# A Minibinder Against a YopX-Domain Protein: Case Study in Interface Chemistry

The target is a YopX protein domain-containing protein from Paenibacillus, and the chain shown may be only one domain of it. The binder is a small protein of 94 residues. Each step below altered one or two binder residues in the current baseline, and a change was carried forward only if the altered design became the new baseline. Both the structures and the outcomes described here are computed, not measured, and real binding may differ.

Target sequence: MYKFRGKRLDNGELAFGFGAFIWEDDGVKRAEIHSTYGIFEVDPETVGQYIGLPDRNSKEIYDKATVLITGTQELGGGLTFEWNEKAIVKWSDEECGFHLDVIKKREVNLCQDGYFTVDTFPLRKWEEGEWDIEYEVVEDHEMLEVPHG

Starting binder sequence: GFTKEDFEESGKNITDEDGSRKVSLSKEDAKKLLELILEILENNYTEEEIIERFKDVMEEVMGDSDANKKIREAAMQIIYEKVMKLVKKYRASQ

Structure prediction before any mutation:
């Protein structure tokens, strides 16, 4: 089933529905989430689709959601790697799929060819070389009241 | 002295600056890294020599595999940063 969400312009809460419509009005983007409860105008930059996977708490993961990644990976010789960091769900045209884009980027300084930190994490475990990674959708509360000034 | 304490404590845990990533080493592997640090200092290696030797040591520690390459590289970067931090501290105390 197709599922969509977006942040409502009228109250800042998330609207969930079976359809999303994004259009331009004189160069200004607008969006709606269509549900059985009604039609809600939302911030077009917050519109995201259900990616087809729930998190560890059975919460549905949507595009543009913030996800806490936790995990442990054995690397050989008794060496283990553990992580606990936030990422954003993003679509990759190159991979034709969703992935986790790590929020905090790290500088590379081992050598000029870029011994790199992991900037992206897969959303699916592979059968071989499987990453022991868990995901948890984290809700960022947005202040509904904005002080005037 | 202080280098031994950093790597000889059981199951050495090396974290990045914000603590969001951690590499855990066995005592045996931590000892190999300590030996590398001492080798660097005794022979006054250049950065290029340090990187070459570091890569050789890490291949011994965790093997040469394409599996989980990005994670392995991230772990190597964290360990390398710790090694270089210690080397720089010791050289500065001269």
């Amino acid at each position: 089933m197709y599922k969509f969400r977006g942040k409502r312009l009228d109250n800042g809460e998330l609207a969930f529905g079976f359809g999303a419509f994004i259009w331009e009005d004189d160069g200004v983007k607008r969006a709606e989430i269509h549900s059985t409860y009604g039609i809600f105008e939302v911030d077009p930059e917050t519109v995201g689709q259900y990616i087809g996977l729930p998190d560890r708490n059975s919460k549905e993961i949507y595009d543009k959601a913030t996800v806490l990644i936790t995990g442990t990976q054995e690397l050989g010789g008794g060496l283990t790697f553990e992580w606990n960091e936030k990422a954003i769900v993003k679509w990759s045209d190159e991979e034709c799929g969703f992935h986790l884009d790590v929020i905090k980027k790290r500088e590379v300084n081992l050598c000029q060819d870029g011994y790199f930190t992991v900037d992206t994490f897969p959303l699916r475990k592979w059968e071989e070389g499987e990453w022991d990674i868990e995901y948890e959708v984290v809700e960022d509360h947005e202040m509904l009241e904005v002080p005037h000034g | 002295g202080f280098t031994k304490e950093d790597f000889e404590e059981s199951g050495k845990n090396i974290t990045d600056e914000d603590g969001s990533r951690k590499v855990s080493l066995s005592k045996e592997d931590a000892k190999k890294l300590l030996e590398l640090i001492l080798e660097i200092l005794e022979n006054n290696y250049t950065e290029e020599e340090i990187i070459e030797r570091f890569k050789d040591v890490m291949e011994e520690v965790m093997g040469d595999s394409d599996a989980n390459k990005k994670i392995r590289e991230a772990a190597m970067q964290i360990i390398y940063e710790k090694v270089m931090k210690l080397v720089k501290k010791y050289r500065a105390s001269q």

The starting design docked a short strand and two helices against the target. Binder strand 2 lay beside a target strand: the backbones of S20, K22 and S24 were hydrogen-bonded to the backbones of the target's N84, E82 and T80. Between them, binder R21 formed a salt bridge with target E85, while V23 and L25 touched target L79. Binder helix 3 covered the target's F81 with I71, A74, A75 and I78. Binder helix 2 reached target L110 through I51 and F54. At the rim, binder D16 and D18 faced the target's basic K104 and R106. The site was therefore mixed: a greasy, aromatic center bordered by charge.

1. The first step made the change V61T on binder helix 2, where the valine only grazed target G76, G77 and L79. The modelled interaction was essentially unchanged, and the baseline stayed as it was. Threonine made the same light contacts. It is close to valine in size, and its added hydroxyl probably mattered little at a spot so loosely engaged.

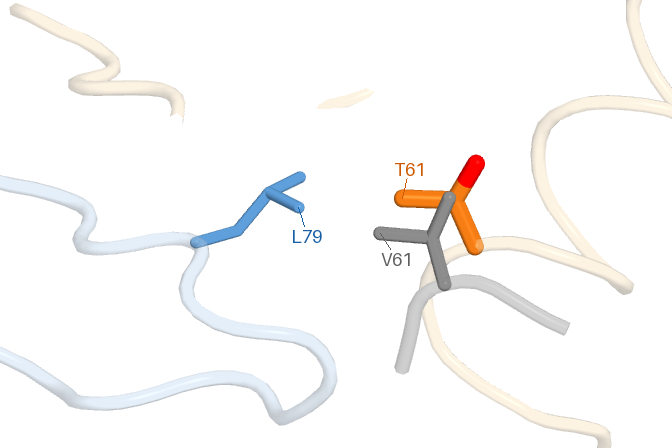
Close-up of V61T near target L79, with the old side chain in gray, the new one in orange and the target's residues in blue. Throughout, dashed lines are the polar contacts of just the one model drawn; the discussion ignores those that don't recur across predictions.

2. Two changes came together in the second step: V23T on strand 2 and I78V on helix 3. The old V23 lay against target L79 and F81, and I78 against F81. Predicted binding became far weaker, so neither change was kept. The model could not settle on a placement for the altered binder, which leaves no new contacts to read. A polar hydroxyl facing the greasy L79 and F81 may have hurt, but the pairing does not show which change was responsible.

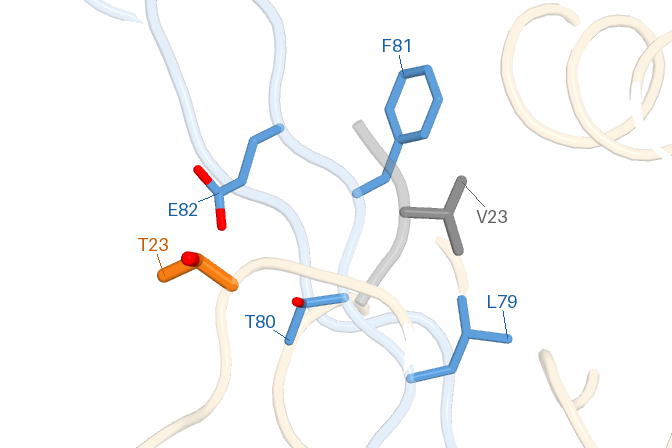
Close-up of V23T, laid onto the earlier design's pose, beside target L79, T80, F81 and E82.

3. N68P was the only change in the third step. N68 sat in the loop leading into helix 3 and touched target W131. The modelled interface improved plainly, and P68 became part of the baseline. The proline rested on target Q73, and nearby A67 now reached Q73 as well, while D29 on helix 1 met L79. Proline is less polar than asparagine and stiffens the backbone, which may suit a loop held against the target.

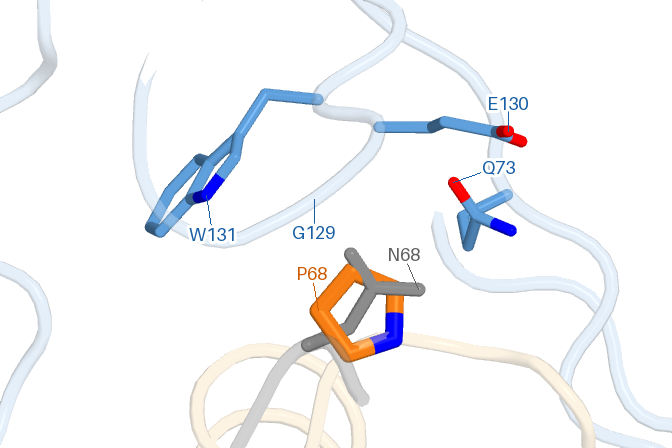
Close-up of N68P in the loop before helix 3, with target Q73, G129, E130 and W131.

4. The next step combined A67L, in the same loop, with A75R on helix 3. A67 contacted target Q73 and L75, and A75 sat against F81. The pair was expected to reduce affinity severely, and the baseline was retained. No reliable pose emerged. Both changes put a much larger side chain where a small one had fitted, and A75R also brought charge toward an aromatic residue. Crowding is a reasonable suspicion, though the two effects cannot be separated.

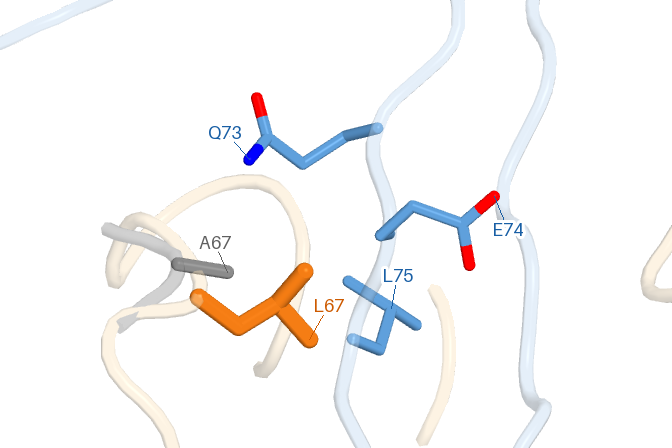
Close-up of A67L, laid onto the earlier design's pose, near target Q73, E74 and L75.

5. K22R on strand 2 was tested together with S65M in the loop before helix 3. K22 held target E82 in three ways: a hydrogen bond between backbones, side-chain contact and a salt bridge. The side chain of S65 was hydrogen-bonded to the backbone of target L75. Predicted binding fell sharply, and both changes were dropped. The variant had no dependable placement. Arginine keeps lysine's positive charge, so charge alone does not explain the loss; methionine, however, cannot replace serine's hydrogen bond, which may have contributed.

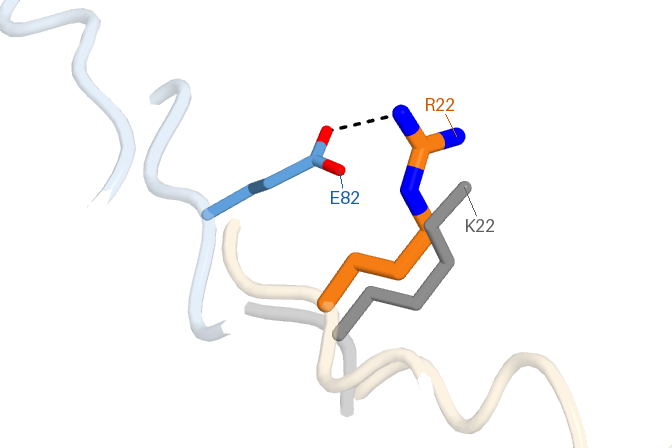
Close-up of K22R facing target E82.

6. The sixth step made one change, R21M, in the middle of strand 2. R21 touched target F81 and R106, formed a salt bridge with E85 and was hydrogen-bonded to the backbone of V118, despite lying near the like-charged R106. The modelled interaction became much weaker, and arginine stayed. The prediction offered no trustworthy pose for M21. Because nothing else was altered, the loss belongs to this change. Methionine is uncharged, so it could not pair with E85, and that is the likeliest reason.

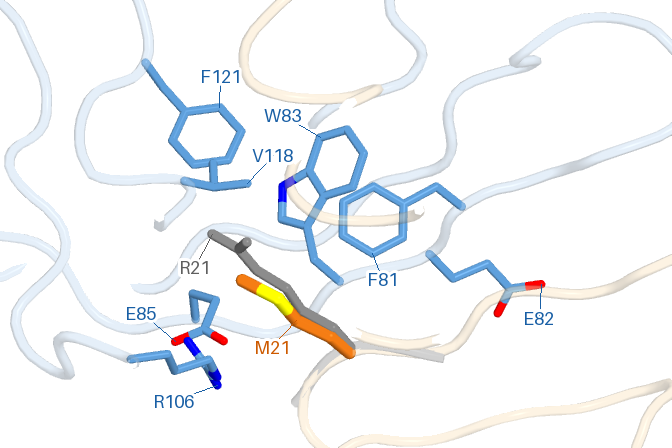
Close-up of R21M among target F81, E82, W83, E85, R106, V118 and F121.

7. D16Y, in the loop before strand 2, was joined by Q77V on helix 3. D16 formed a salt bridge with target R106, and the side chain of Q77 was hydrogen-bonded to the backbone of E107. The modelled interface deteriorated badly, leaving the baseline unchanged. Y16 found no lasting partner, while V77 lay against V108 and F116. Binder D18 now paired with R106 but lost K104, and K22 lost its salt bridge with E82. Each change removed a polar or charged partner that its replacement could not restore, a plausible but undivided cause.

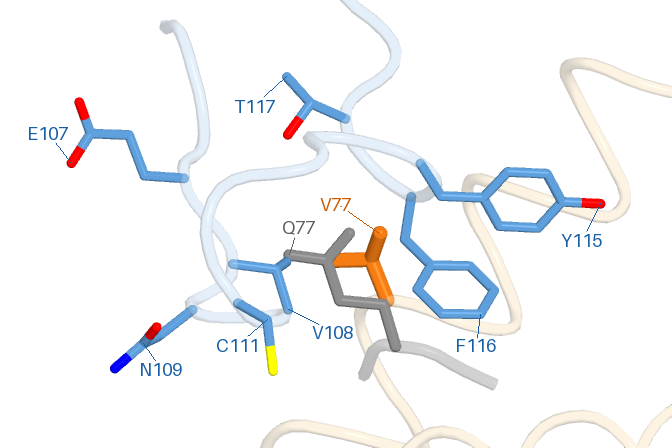
Close-up of Q77V on helix 3, with target E107, V108, N109, C111, Y115, F116 and T117.

8. In the eighth step, K22A on strand 2 accompanied A67L in the loop before helix 3. K22 again offered its backbone hydrogen bond, side-chain contact and salt bridge to target E82, and A67 touched Q73 and L75. The pair was predicted to bind far more weakly and was not adopted. The model gave no firm placement. Alanine has no charge to offer E82, which may explain part of the result, but A67L had also been present in an earlier losing pair, so the blame remains shared.

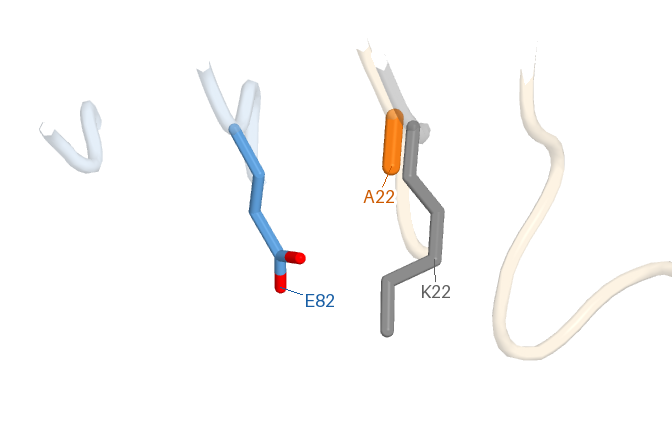
Close-up of K22A opposite target E82.

9. Here E17M, in the loop before strand 2, was paired with V61K on helix 2. E17 merely brushed target K104, and V61 touched L79. Predicted affinity held level, and the baseline was not replaced. M17 had no steady contact. K61 kept L79, added G77 and formed a hydrogen bond to G77's backbone, while binder D18 gained a salt bridge with R106. These extra contacts did not translate into a predicted gain. Position 61 seems to lie at an edge where a polar, charged or greasy side chain can be accommodated.

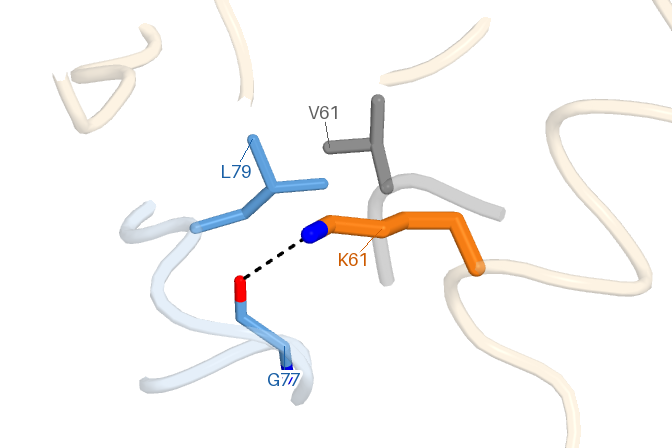
Close-up of V61K with target G77 and L79.

10. The tenth step joined R21H on strand 2 to I51M on helix 2. R21 had the same contacts with target F81, R106, E85 and V118 described for R21M, and I51 rested on L110. A large loss of affinity was expected, and the baseline stood. Neither new side chain could be placed with confidence. Histidine is shorter than arginine and often uncharged, so a weaker hold on E85 is one possible reason, but I51M was not tested separately.

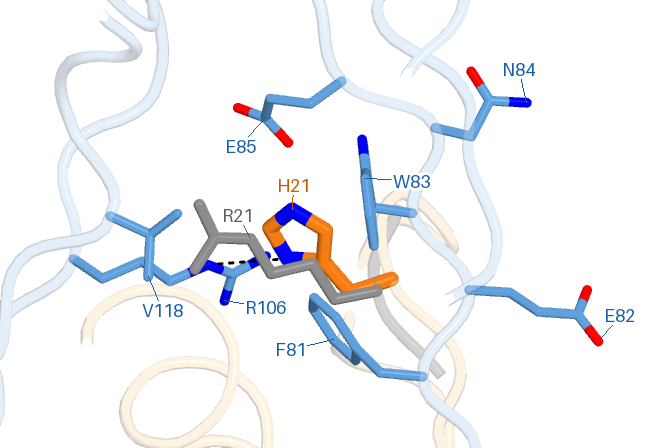
Close-up of R21H near target F81, E82, W83, N84, E85, R106 and V118.

11. S26D, in the loop after strand 2, was introduced with I78V on helix 3. S26 only skimmed target G77 and G78, whereas I78 sat firmly against F81. Predicted binding became stronger by a clear margin, and both D26 and V78 entered the baseline. At the altered positions contact did not grow: D26 grazed G77, and V78 grazed F81. Elsewhere, K55 formed a hydrogen bond to the backbone of L110, K70 met F121 and E73 met C111. The local contacts do not explain the gain. They do show that I78V can be tolerated, which casts more suspicion on V23T in the earlier pair.

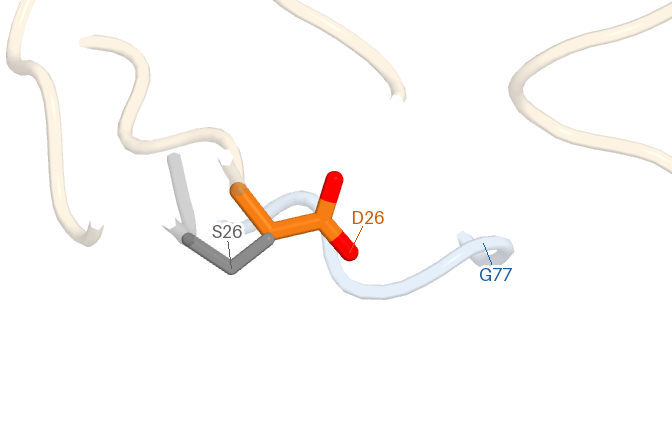
Close-up of S26D near target G77.

12. Two helix 3 residues changed next, A74M and Q77N. A74 touched target F81 and F121; Q77 touched R106 and V118, and its side chain was hydrogen-bonded to the backbones of V108 and L110. The modelled interface again improved plainly, and M74 and N77 were carried forward. M74 spread over F81, W83, V118 and F121. N77 kept both hydrogen bonds and its contact with V118. Binder R21 also gained a salt bridge with D119, M62 reached L79 and E81 reached V108, although K55 lost its hydrogen bond to L110. A longer, greasy side chain on an aromatic patch is a likely source of the gain, but the pair was not split.

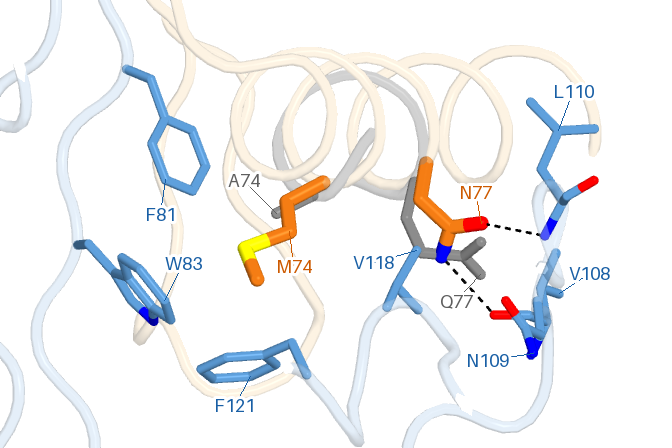
Close-up of Q77N and A74M with target F81, W83, V108, N109, L110, V118 and F121.

13. R21H returned, this time with M74F on helix 3. R21 now touched target F81, W83, E85 and R106, formed salt bridges with E85 and D119 and was hydrogen-bonded to the backbone of V118. M74 covered F81, W83, V118 and F121. The pair was predicted to bind less well, and the baseline kept R21 and M74. H21 made hydrogen bonds to E85 and to the backbone of E82, and F74 touched W83, E85, V102, V118 and F121. Yet both of R21's salt bridges were gone, as was D16's with R106. Lost charge pairing may outweigh the new contacts, though M74F could also have contributed.

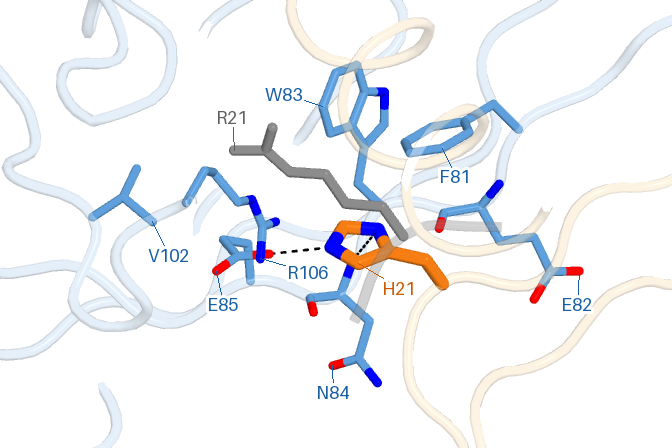
Close-up of R21H with target F81, E82, W83, N84, E85, V102 and R106.

14. I79R stood alone in this step. I79, on helix 3, barely met the target, with only a light touch on L79. The modelled interaction weakened drastically, and the isoleucine was retained. R79 could not be placed with any assurance. So light a contact cannot account for so large a loss; the residue may instead help hold the binder's own helices together, where a charged side chain would fit poorly.

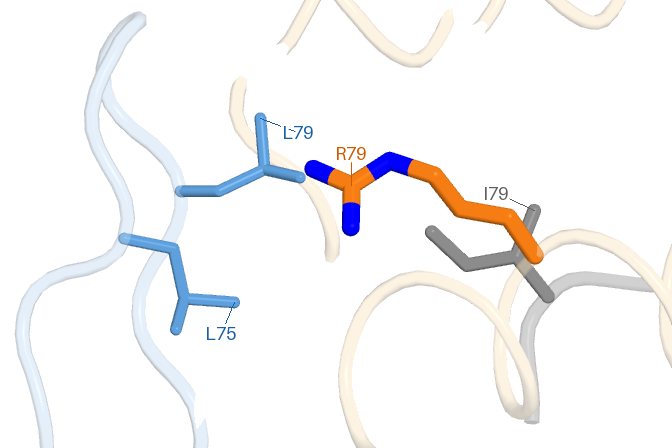
Close-up of I79R, laid onto the earlier design's pose, near target L75 and L79.

15. S20Y, at the start of strand 2, came with I71F on helix 3. S20 had a hydrogen bond between its backbone and that of target N84 and touched E85; I71 rested on Q73, F81, W83 and W131. The pair was expected to reduce affinity, and neither change was kept. Y20 preserved both contacts, and F71 kept all of its own while adding F121 and I133. Meanwhile, R21 lost its salt bridge with D119, and K55 lost L110. Those distant losses may be the reason, and they show that a bulkier aromatic side chain with more contacts need not help.

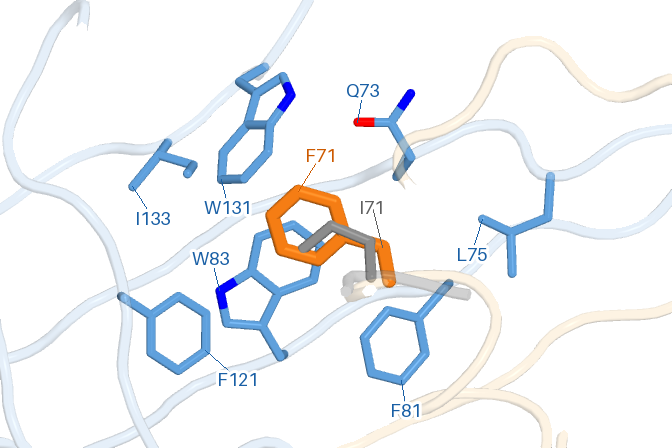
Close-up of I71F with target Q73, L75, F81, W83, F121, W131 and I133.

16. The next step placed D18E, in the loop before strand 2, beside R21I on the strand. D18 just brushed target K104 and R106, while R21 kept its full set of contacts, including the salt bridges with E85 and D119. Predicted binding dropped steeply, and the baseline was unaltered. E18 settled on K104, and D16 gained a salt bridge there. I21 still touched F81, W83 and R106 but lost its link to E85, and N77 lost both backbone hydrogen bonds. An uncharged side chain at position 21 cannot pair with acidic E85 and D119, which probably mattered most, though D18E came with it.

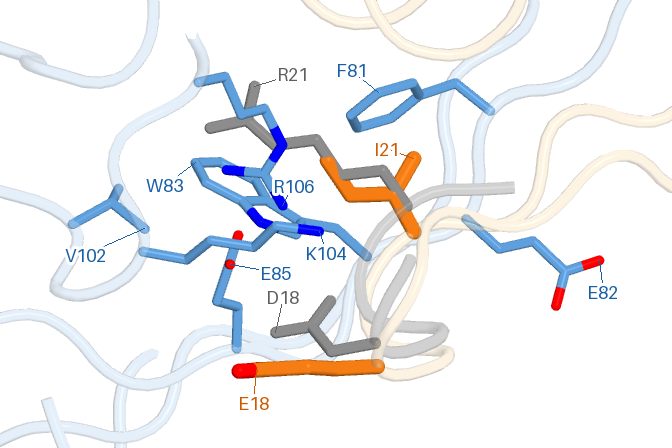
Close-up of R21I and D18E with target F81, E82, W83, E85, V102, K104 and R106.

17. N77V was a single change on helix 3. The side chain of N77 was hydrogen-bonded to the backbones of target V108 and L110, and it touched V118. The modelled interaction became weaker, so N77 remained. V77 rested on V108 and V118 but formed no hydrogen bonds. R21 also lost its salt bridge with D119, and E73 lost C111, while D18 gained one with R106. Valine's inability to form side-chain hydrogen bonds is the simplest explanation.

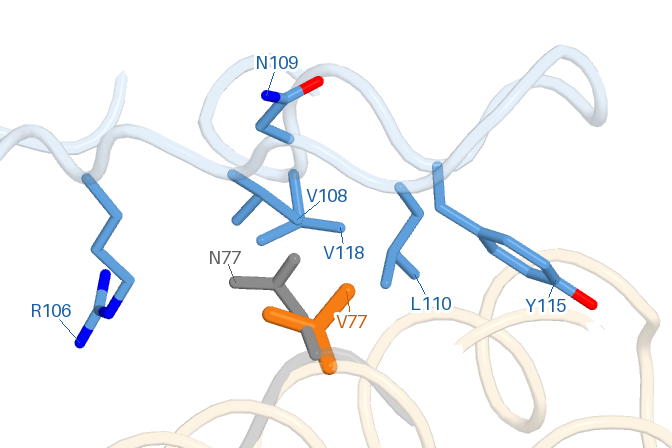
Close-up of N77V with target R106, V108, N109, L110, Y115 and V118.

The best design overall was the baseline that emerged from step 12. It differed from the start by N68P, S26D, I78V, A74M and Q77N, and its predicted binding was far stronger than that of the starting design.

Final binder sequence: GFTKEDFEESGKNITDEDGSRKVSLDKEDAKKLLELILEILENNYTEEEIIERFKDVMEEVMGDSDAPKKIREMAMNVIYEKVMKLVKKYRASQ

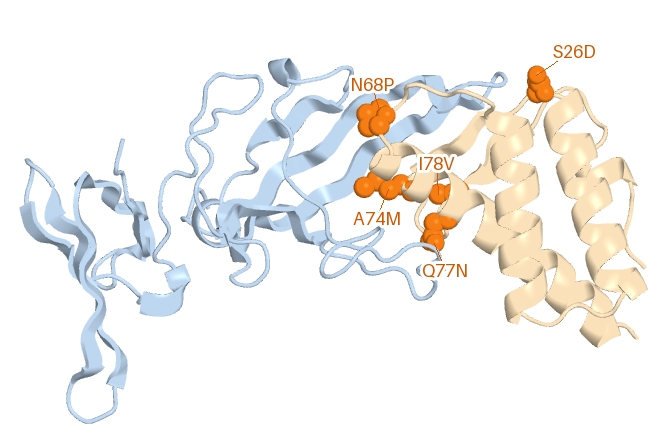
The whole final complex, with the target in pale blue, the binder in pale orange and the side chains that differ from the start shown as orange spheres.

## What this target wants from a binder

The predictions favor a binder strand that pairs with the target strand through T80, E82 and N84 and carries an arginine at position 21. That arginine should reach the acidic E85 and, where possible, D119. R21M failed alone, and histidine or isoleucine failed in pairs. Lysine at 22, facing E82, also looks worth keeping, although both of its replacements were tested alongside other changes.

On helix 3, the target's F81, W83 and F121 favor greasy cover. Methionine at 74 and isoleucine at 71 served well in the final model; phenylalanine at either position came with a weaker prediction, but never alone. Position 77 favors a side chain that can form hydrogen bonds to the backbones of V108 and L110: asparagine did so, and valine alone was worse. Position 79 should stay greasy despite its slight contact with the target.

Proline at 68 has the clearest support of any gain, since it was tested by itself. Small residues at 67 and 75 appear prudent, and a greasy one at 23 does too, though the evidence for all three comes from paired changes. Position 61 leaves room for variation. Above all, the predictions advise against giving up a charge pair or hydrogen bond merely to gain more surface contact.